# Shaping a minibinder for the hydrogenase maturation protease HydD

The starting design is a 65-residue minibinder that lays its first strand alongside a strand of the target, HydD, and rests a loop against a neighboring helix. All structures and effects described here are computed by modelling the complex, and none is measured.

Target sequence: MKILILGIGNVLFGDEGIGVHLANYLDEKYNFISDEHTVDVVDGGTLAQILIPIITDYDRVLLIDCVNVLDGDIGDVYSFDFDAVPDFITWQGSAHEVEMLQTLQMIEMLGDLPPVKIVGVIPYVIGEDTTFTITNEVLEASKTMEHSIINYLKDLKVETTLKNSGAILQEVARTSYLRGTQWY

Starting binder: GKTSRADTVEVFRKNKDNPEDKGTWTRIVFDLEIDDDGEKTLKGIRTYRLTEDYNILSESAVRFN

The two are predicted to dock like this:
Amino acid sequence: MKILILGIGNVLFGDEGIGVHLANYLDEKYNFISDEHTVDVVDGGTLAQILIPIITDYDRVLLIDCVNVLDGDIGDVYSFDFDAVPDFITWQGSAHEVEMLQTLQMIEMLGDLPPVKIVGVIPYVIGEDTTFTITNEVLEASKTMEHSIINYLKDLKVETTLKNSGAILQEVARTSYLRGTQWY
Amino acid sequence: GKTSRADTVEVFRKNKDNPEDKGTWTRIVFDLEIDDDGEKTLKGIRTYRLTEDYNILSESAVRFN
């Protein structure tokens, strides 16, 4: 099987970038090893329409993003199948992430959507300012998200082995941004 | 004939009042029956409380007629 780990989010808005940051972090920290399966890690950004041909090329997709849940607390972690979403879970973030939900629904209606597992966290939503800093609540929650993702891969007979034990999520986030943008 | 399906949602929460509490998962399983026309009927809900490492702390179930 071809397995996709897909990070979604806006890296300019703190916790709302967690999906991209965690995907990049896991890709730096681990090798994903299987005799029968391949695992690709993709920084999906916020442009869901560009991801359609990528998503449809995989047999399984694990999507990392933010979620919004009525009466949920910042740092609560959700793990669920896309086609099992109860009405009380609203998967949304910035306007660009609304397009991802609509894109998945469109692919599903056409019969081309592989099984999608969502691992999400409730973020602190910043207003007008940008930041690359992830809140302590979501940093702590990211450890739980990582554990859930590793368990998902283990259930698919994909082993994870350390390739960089020194990886730090907050530093990966800053490094990824700086590599895409020359500040100095 | 009819087929059975289980849809699962898991939520991890920490106890904000006790930082030493590692937190727990709540796993909610929706037991569905799907008929020959593809119509889904909710037959029950199973709820599990799990440790961070997925060990079962408690479980409960509600069945619907």

Backbone hydrogen bonds join binder Glu10 and Phe12 to target Ser79 and Val77. Binder Phe12 and Trp25 lean on the helix at target Thr144, while the loop carrying Glu52 and Tyr54 meets target His147 and Asn151. Salt bridges link binder Arg5, Arg13, Lys14 and Lys16 to target Asp83, Asp76, Glu140 and Asp73, respectively. Each trial edits the binder and is compared with the best design so far.

## The paired strand and the helix-facing loop

What does Asp7→Asn + Asp53→Leu do?

Prediction: The calculation is essentially indifferent, and the starting design stays. Asp7 lies against target Ala84 in the first strand, and loop residue Asp53 only grazes target His147. The edits remove two negative charges, but the variant has no reliable placement from which to read new contacts.

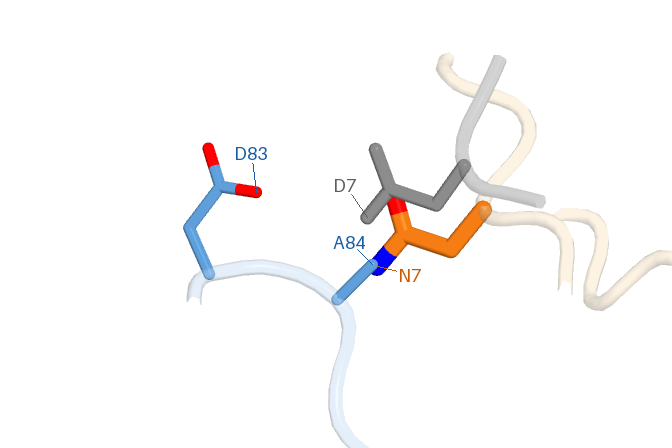
Asp7→Asn near target Asp83 and Ala84, with the old side chain in gray, the new in orange and target residues in blue, as in all close-ups. The close-ups each come from a single predicted structure, whose polar contacts are dashed; the description keeps to bonds found in a majority of the models.

How does Glu10→Asp + Phe12→Leu + Glu52→Lys fare?

Prediction: The combination is disfavored by the calculation. It shortens a side chain on the paired strand, removes the ring lying on target Thr144 and reverses a charge beside target His147. The model cannot place the variant with confidence, and no single edit can be blamed.

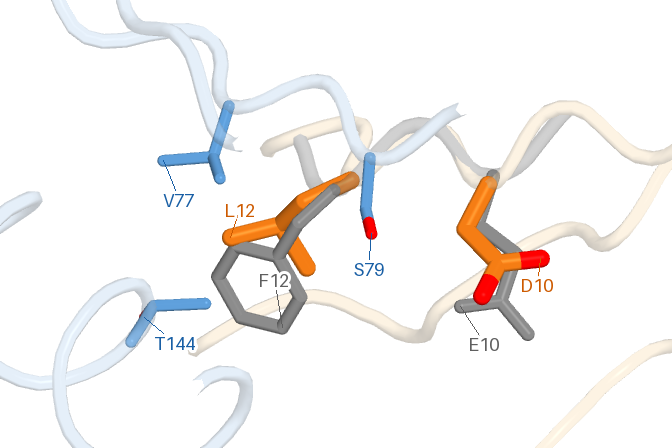
Phe12→Leu and Glu10→Asp with target Val77, Ser79 and Thr144.

What about Arg5→Met + Phe12→Tyr + Glu52→Ser?

Prediction: These edits are disfavored and dropped. Methionine cannot form Arg5's salt bridge to target Asp83, tyrosine adds a hydroxyl to the ring beside the helix, and serine shrinks the loop side chain. Any of these might matter, since the binder's position is uncertain.

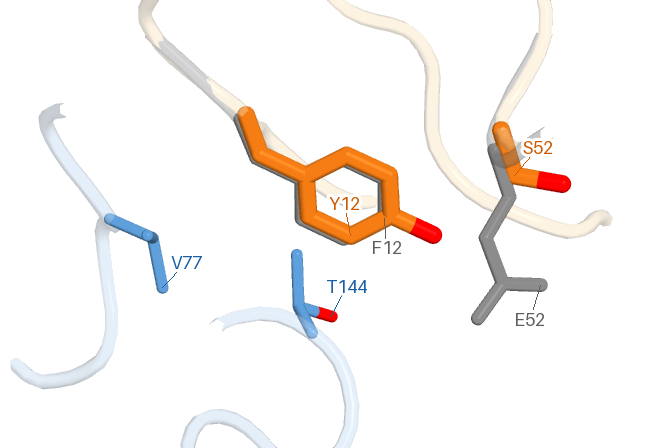
Phe12→Tyr and Glu52→Ser with target Val77 and Thr144.

What follows from Asp7→Tyr + Glu52→Tyr?

Prediction: The calculation favors the pair, and both are carried forward. Tyr7 touches target Asp83 as well as Ala84. Tyr52 keeps the backbone hydrogen bond to target His147 and now lies against that residue and Thr144. Broad rings probably cover these surfaces better than acids do, though the two share the credit.

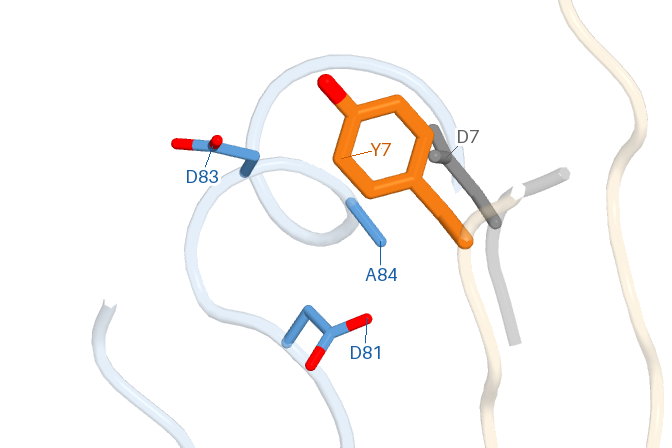
Asp7→Tyr with target Asp81, Asp83 and Ala84.

How does Tyr7→Leu + Glu10→Asp + Leu32→Tyr compare?

Prediction: This set is favored and becomes the best design so far. Leu7 adds target Asp81 to its neighbors, and Asp10 nestles against target Ser79 while preserving the backbone pairing. Position 32, in the second strand, has no lasting target contact either way. Binder Phe12 gains packing on target Val77, while Arg13 loses its salt bridge. A closer fit along the strand is a plausible reason for the gain.

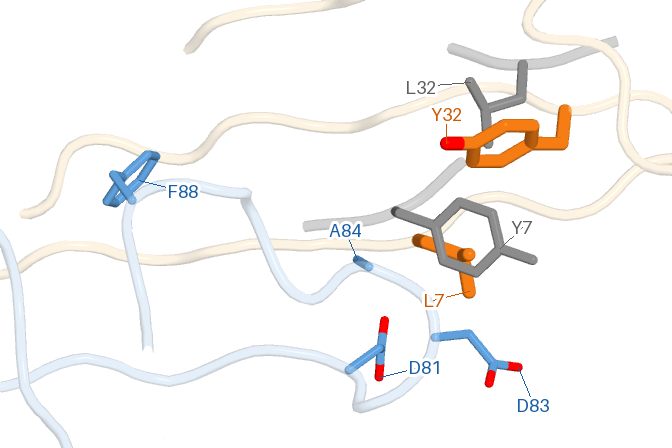
Tyr7→Leu and Leu32→Tyr with target Asp81, Asp83, Ala84 and Phe88.

## Around the target helix

What happens with Tyr52→Phe?

Prediction: The edit is disfavored by the calculation, so tyrosine stays. Phenylalanine retains both interactions with target His147 and also touches Thr144. Elsewhere, binder Arg13 recovers its salt bridge and Leu7 loses target Asp81. These contacts do not explain the decline, though the tyrosine hydroxyl may suit this fairly polar surface.

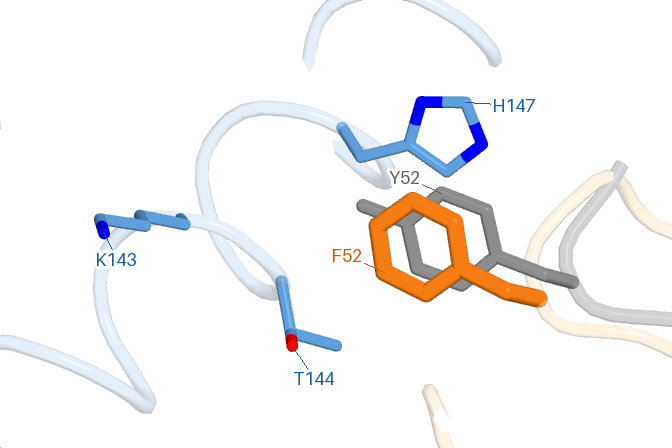
Tyr52→Phe with target Lys143, Thr144 and His147.

And with Tyr52→Lys?

Prediction: The calculation strongly disfavors it. The backbone hydrogen bond to target His147 survives, but the packing against it disappears, the binder shifts, and Phe12 loses its packing on target Val77. Since phenylalanine costs less, a flat ring seems to steady this loop better than a flexible, charged chain.

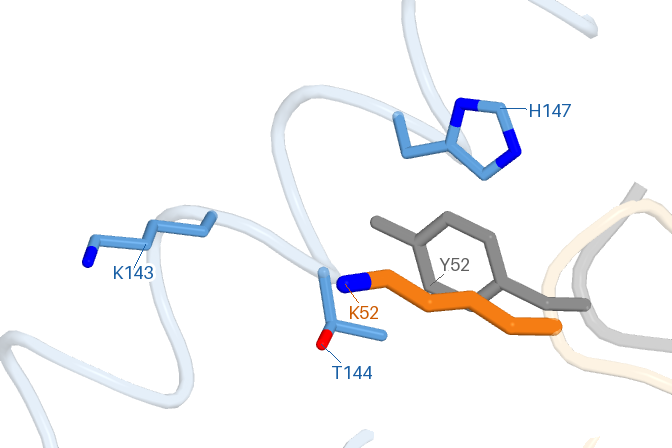
Tyr52→Lys with target Lys143, Thr144 and His147.

Where does Asp10→Asn + Phe12→Ile + Tyr52→Arg lead?

Prediction: It is heavily disfavored. The edits neutralize the residue beside target Ser79 and remove the rings lying on target Val77, Thr144 and His147. No dependable arrangement emerges. Losing the ring at 52 fits the lysine result, but its share here is unknown.

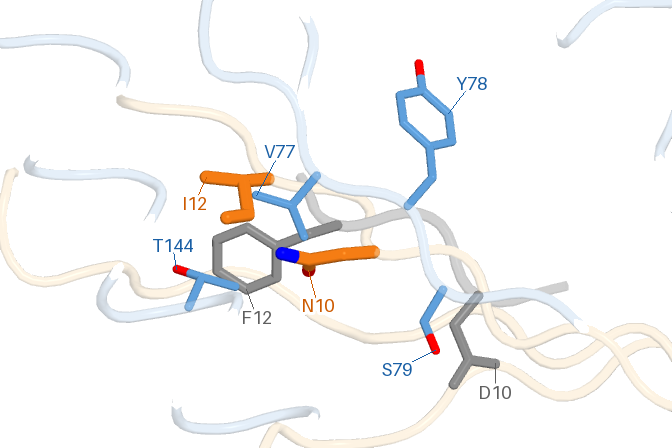
Asp10→Asn and Phe12→Ile, with the variant laid onto the earlier design's pose, beside target Val77, Tyr78, Ser79 and Thr144.

What is the effect of Tyr54→Thr?

Prediction: Threonine is disfavored and set aside. Tyr54 rests on target Asn151, whereas the shorter residue makes no consistent target contact. Despite some gains elsewhere, hydrogen bonds from binder Tyr52 to target His147 and from binder Thr8 to target Asp81 also go. The ring may therefore help seat more than its own loop.

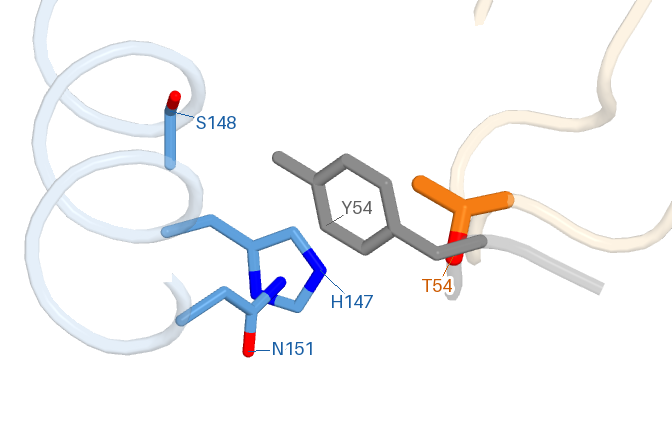
Tyr54→Thr with target His147, Ser148 and Asn151.

## The binder's strands

What comes of Leu7→Val + Val11→Phe + Phe12→Arg?

Prediction: The trio is sharply disfavored by the calculation. It shortens the side chain on target Asp81, Asp83 and Ala84, enlarges the one on target Tyr78, and puts a charge where a ring meets target Val77. That charge may be poorly accommodated, but the model gives no trustworthy placement to check.

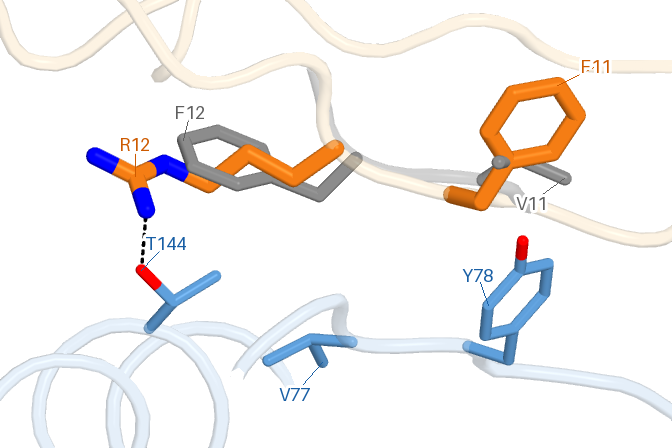
Phe12→Arg and Val11→Phe with target Val77, Tyr78 and Thr144.

How does Ile28→Thr + Ile34→Val + Lys40→Arg turn out?

Prediction: Favored by the calculation, all three edits are kept. Positions 28 and 34, in the second strand, make no steady target contact before or after. In the third strand, Lys40 merely brushes target Asp83, while arginine hydrogen-bonds to its backbone. Binder Trp25, Tyr52 and Tyr54 also gain packing. Arginine's longer reach may contribute, but it is not tested alone.

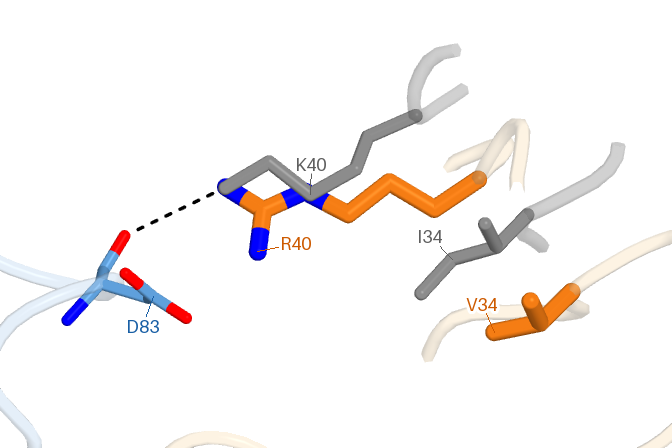
Lys40→Arg and Ile34→Val with target Asp83.

What does Arg13→Glu change?

Prediction: The calculation favors this charge reversal, and it is carried forward. By now Arg13 only skims target Asp76 and Tyr78, and glutamate has no stable target partner. Binder Val9 gains target Ala84 and Pro86, while the packing just added by Trp25, Tyr52 and Tyr54 is lost. A small resettling may be responsible, as no direct contact accounts for the benefit.

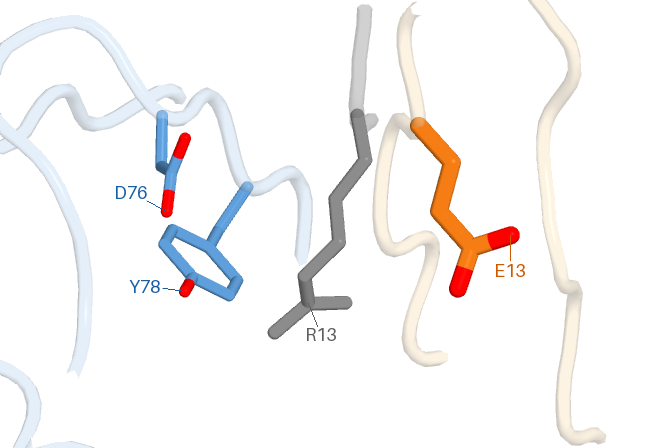
Arg13→Glu with target Asp76 and Tyr78.

## The helix and strand contacts

How is Tyr54→Gln received?

Prediction: It is strongly disfavored. Glutamine still touches target Asn151 and even hydrogen-bonds to it, but binder Tyr52 loses its backbone bond to target His147. Threonine at 54 breaks the same bond, suggesting that Tyr54 helps hold the loop in position.

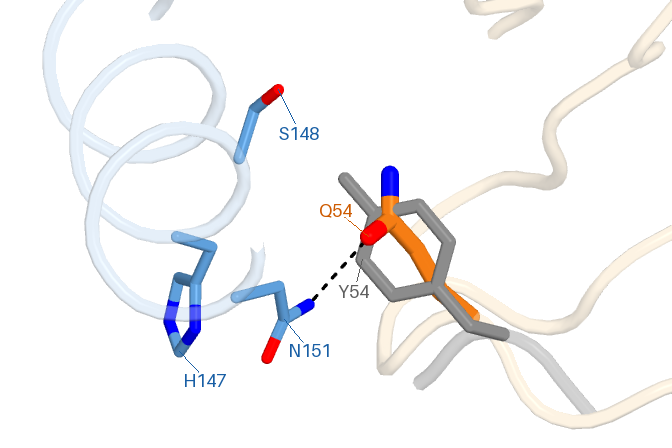
Tyr54→Gln with target His147, Ser148 and Asn151.

What results from Leu7→Tyr + Phe12→Ile?

Prediction: The calculation disfavors the pair by a wide margin. Both positions keep their target neighbors. However, binder Arg5 loses its salt bridge, Val9 leaves target Ala84 and Pro86, and binder Glu13 comes close to the like-charged target Asp76. Tyr7 belongs to an earlier favored design, so suspicion falls more on Ile12, without proof.

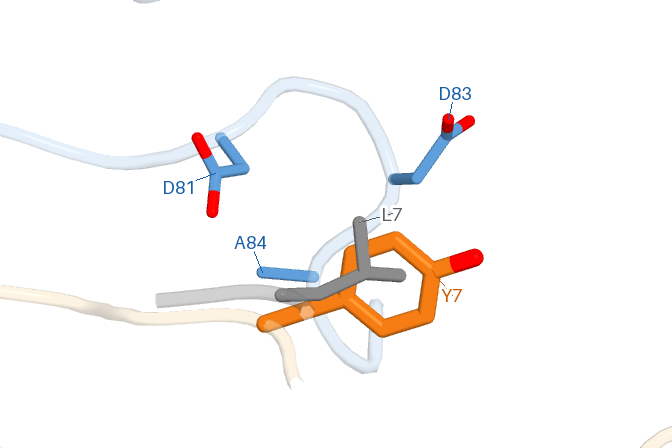
Leu7→Tyr with target Asp81, Asp83 and Ala84.

What does Phe12→Ile + Tyr54→His bring?

Prediction: This pair is also strongly disfavored by the calculation. A branched side chain replaces the ring on target Val77 and Thr144, and a smaller, more polar ring replaces the one on target Asn151. With the variant's placement unresolved, their effects cannot be separated.

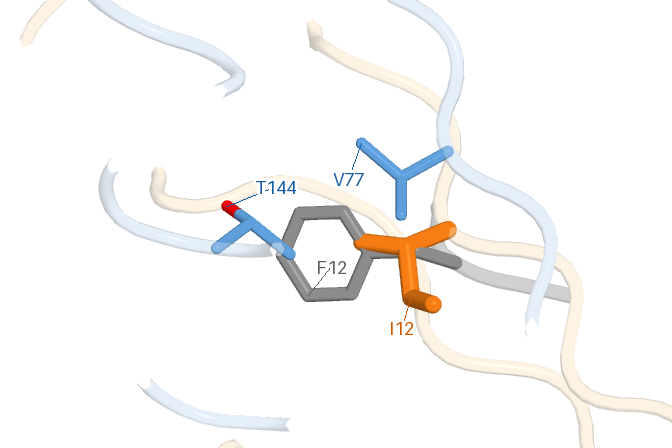
Phe12→Ile with target Val77 and Thr144.

## What HydD asks of a binder

The best design overall is the one completed by Arg13→Glu. The calculation favors it greatly over the start and models its interface with confidence. It carries Asp7→Leu + Glu10→Asp + Arg13→Glu + Ile28→Thr + Leu32→Tyr + Ile34→Val + Lys40→Arg + Glu52→Tyr.

Final binder: GKTSRALTVDVFEKNKDNPEDKGTWTRTVFDYEVDDDGERTLKGIRTYRLTYDYNILSESAVRFN

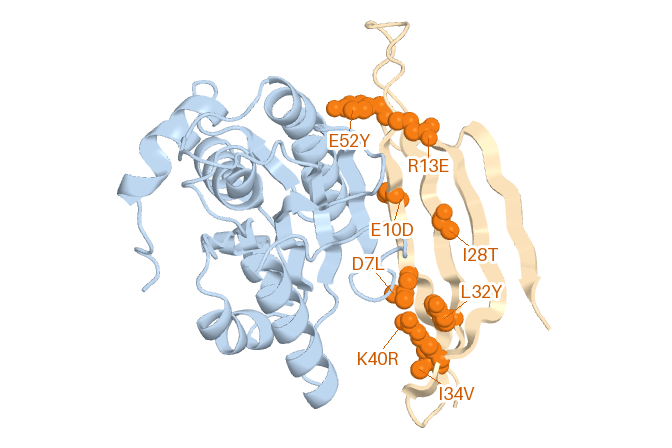
The final complex, with the target in pale blue, the binder in pale orange and side chains that differ from the start as orange spheres.

The predictions favor a strand that pairs binder Thr8, Asp10 and Phe12 with the backbone of target Asp81, Ser79 and Val77. Nonpolar side chains line it: binder Leu7 by target Ala84, Val9 by target Phe80 and Pro86, and Val11 by target Tyr78. Around the edge, binder Arg5 and Arg40 engage target Asp83, and binder Lys16 pairs with target Asp73, although none is tested alone. The starting salt bridge from position 13 appears dispensable.

Against the helix, the predictions favor aromatic side chains: binder Phe12 and the unedited Trp25 on target Thr144, Tyr52 on target His147, and Tyr54 on target Asn151. Single edits give the clearest support for the two tyrosines, arguing against lysine or even phenylalanine at 52, and against threonine or glutamine at 54. Replacing Phe12 also looks best avoided, since every variant that does so is disfavored, though always alongside other edits.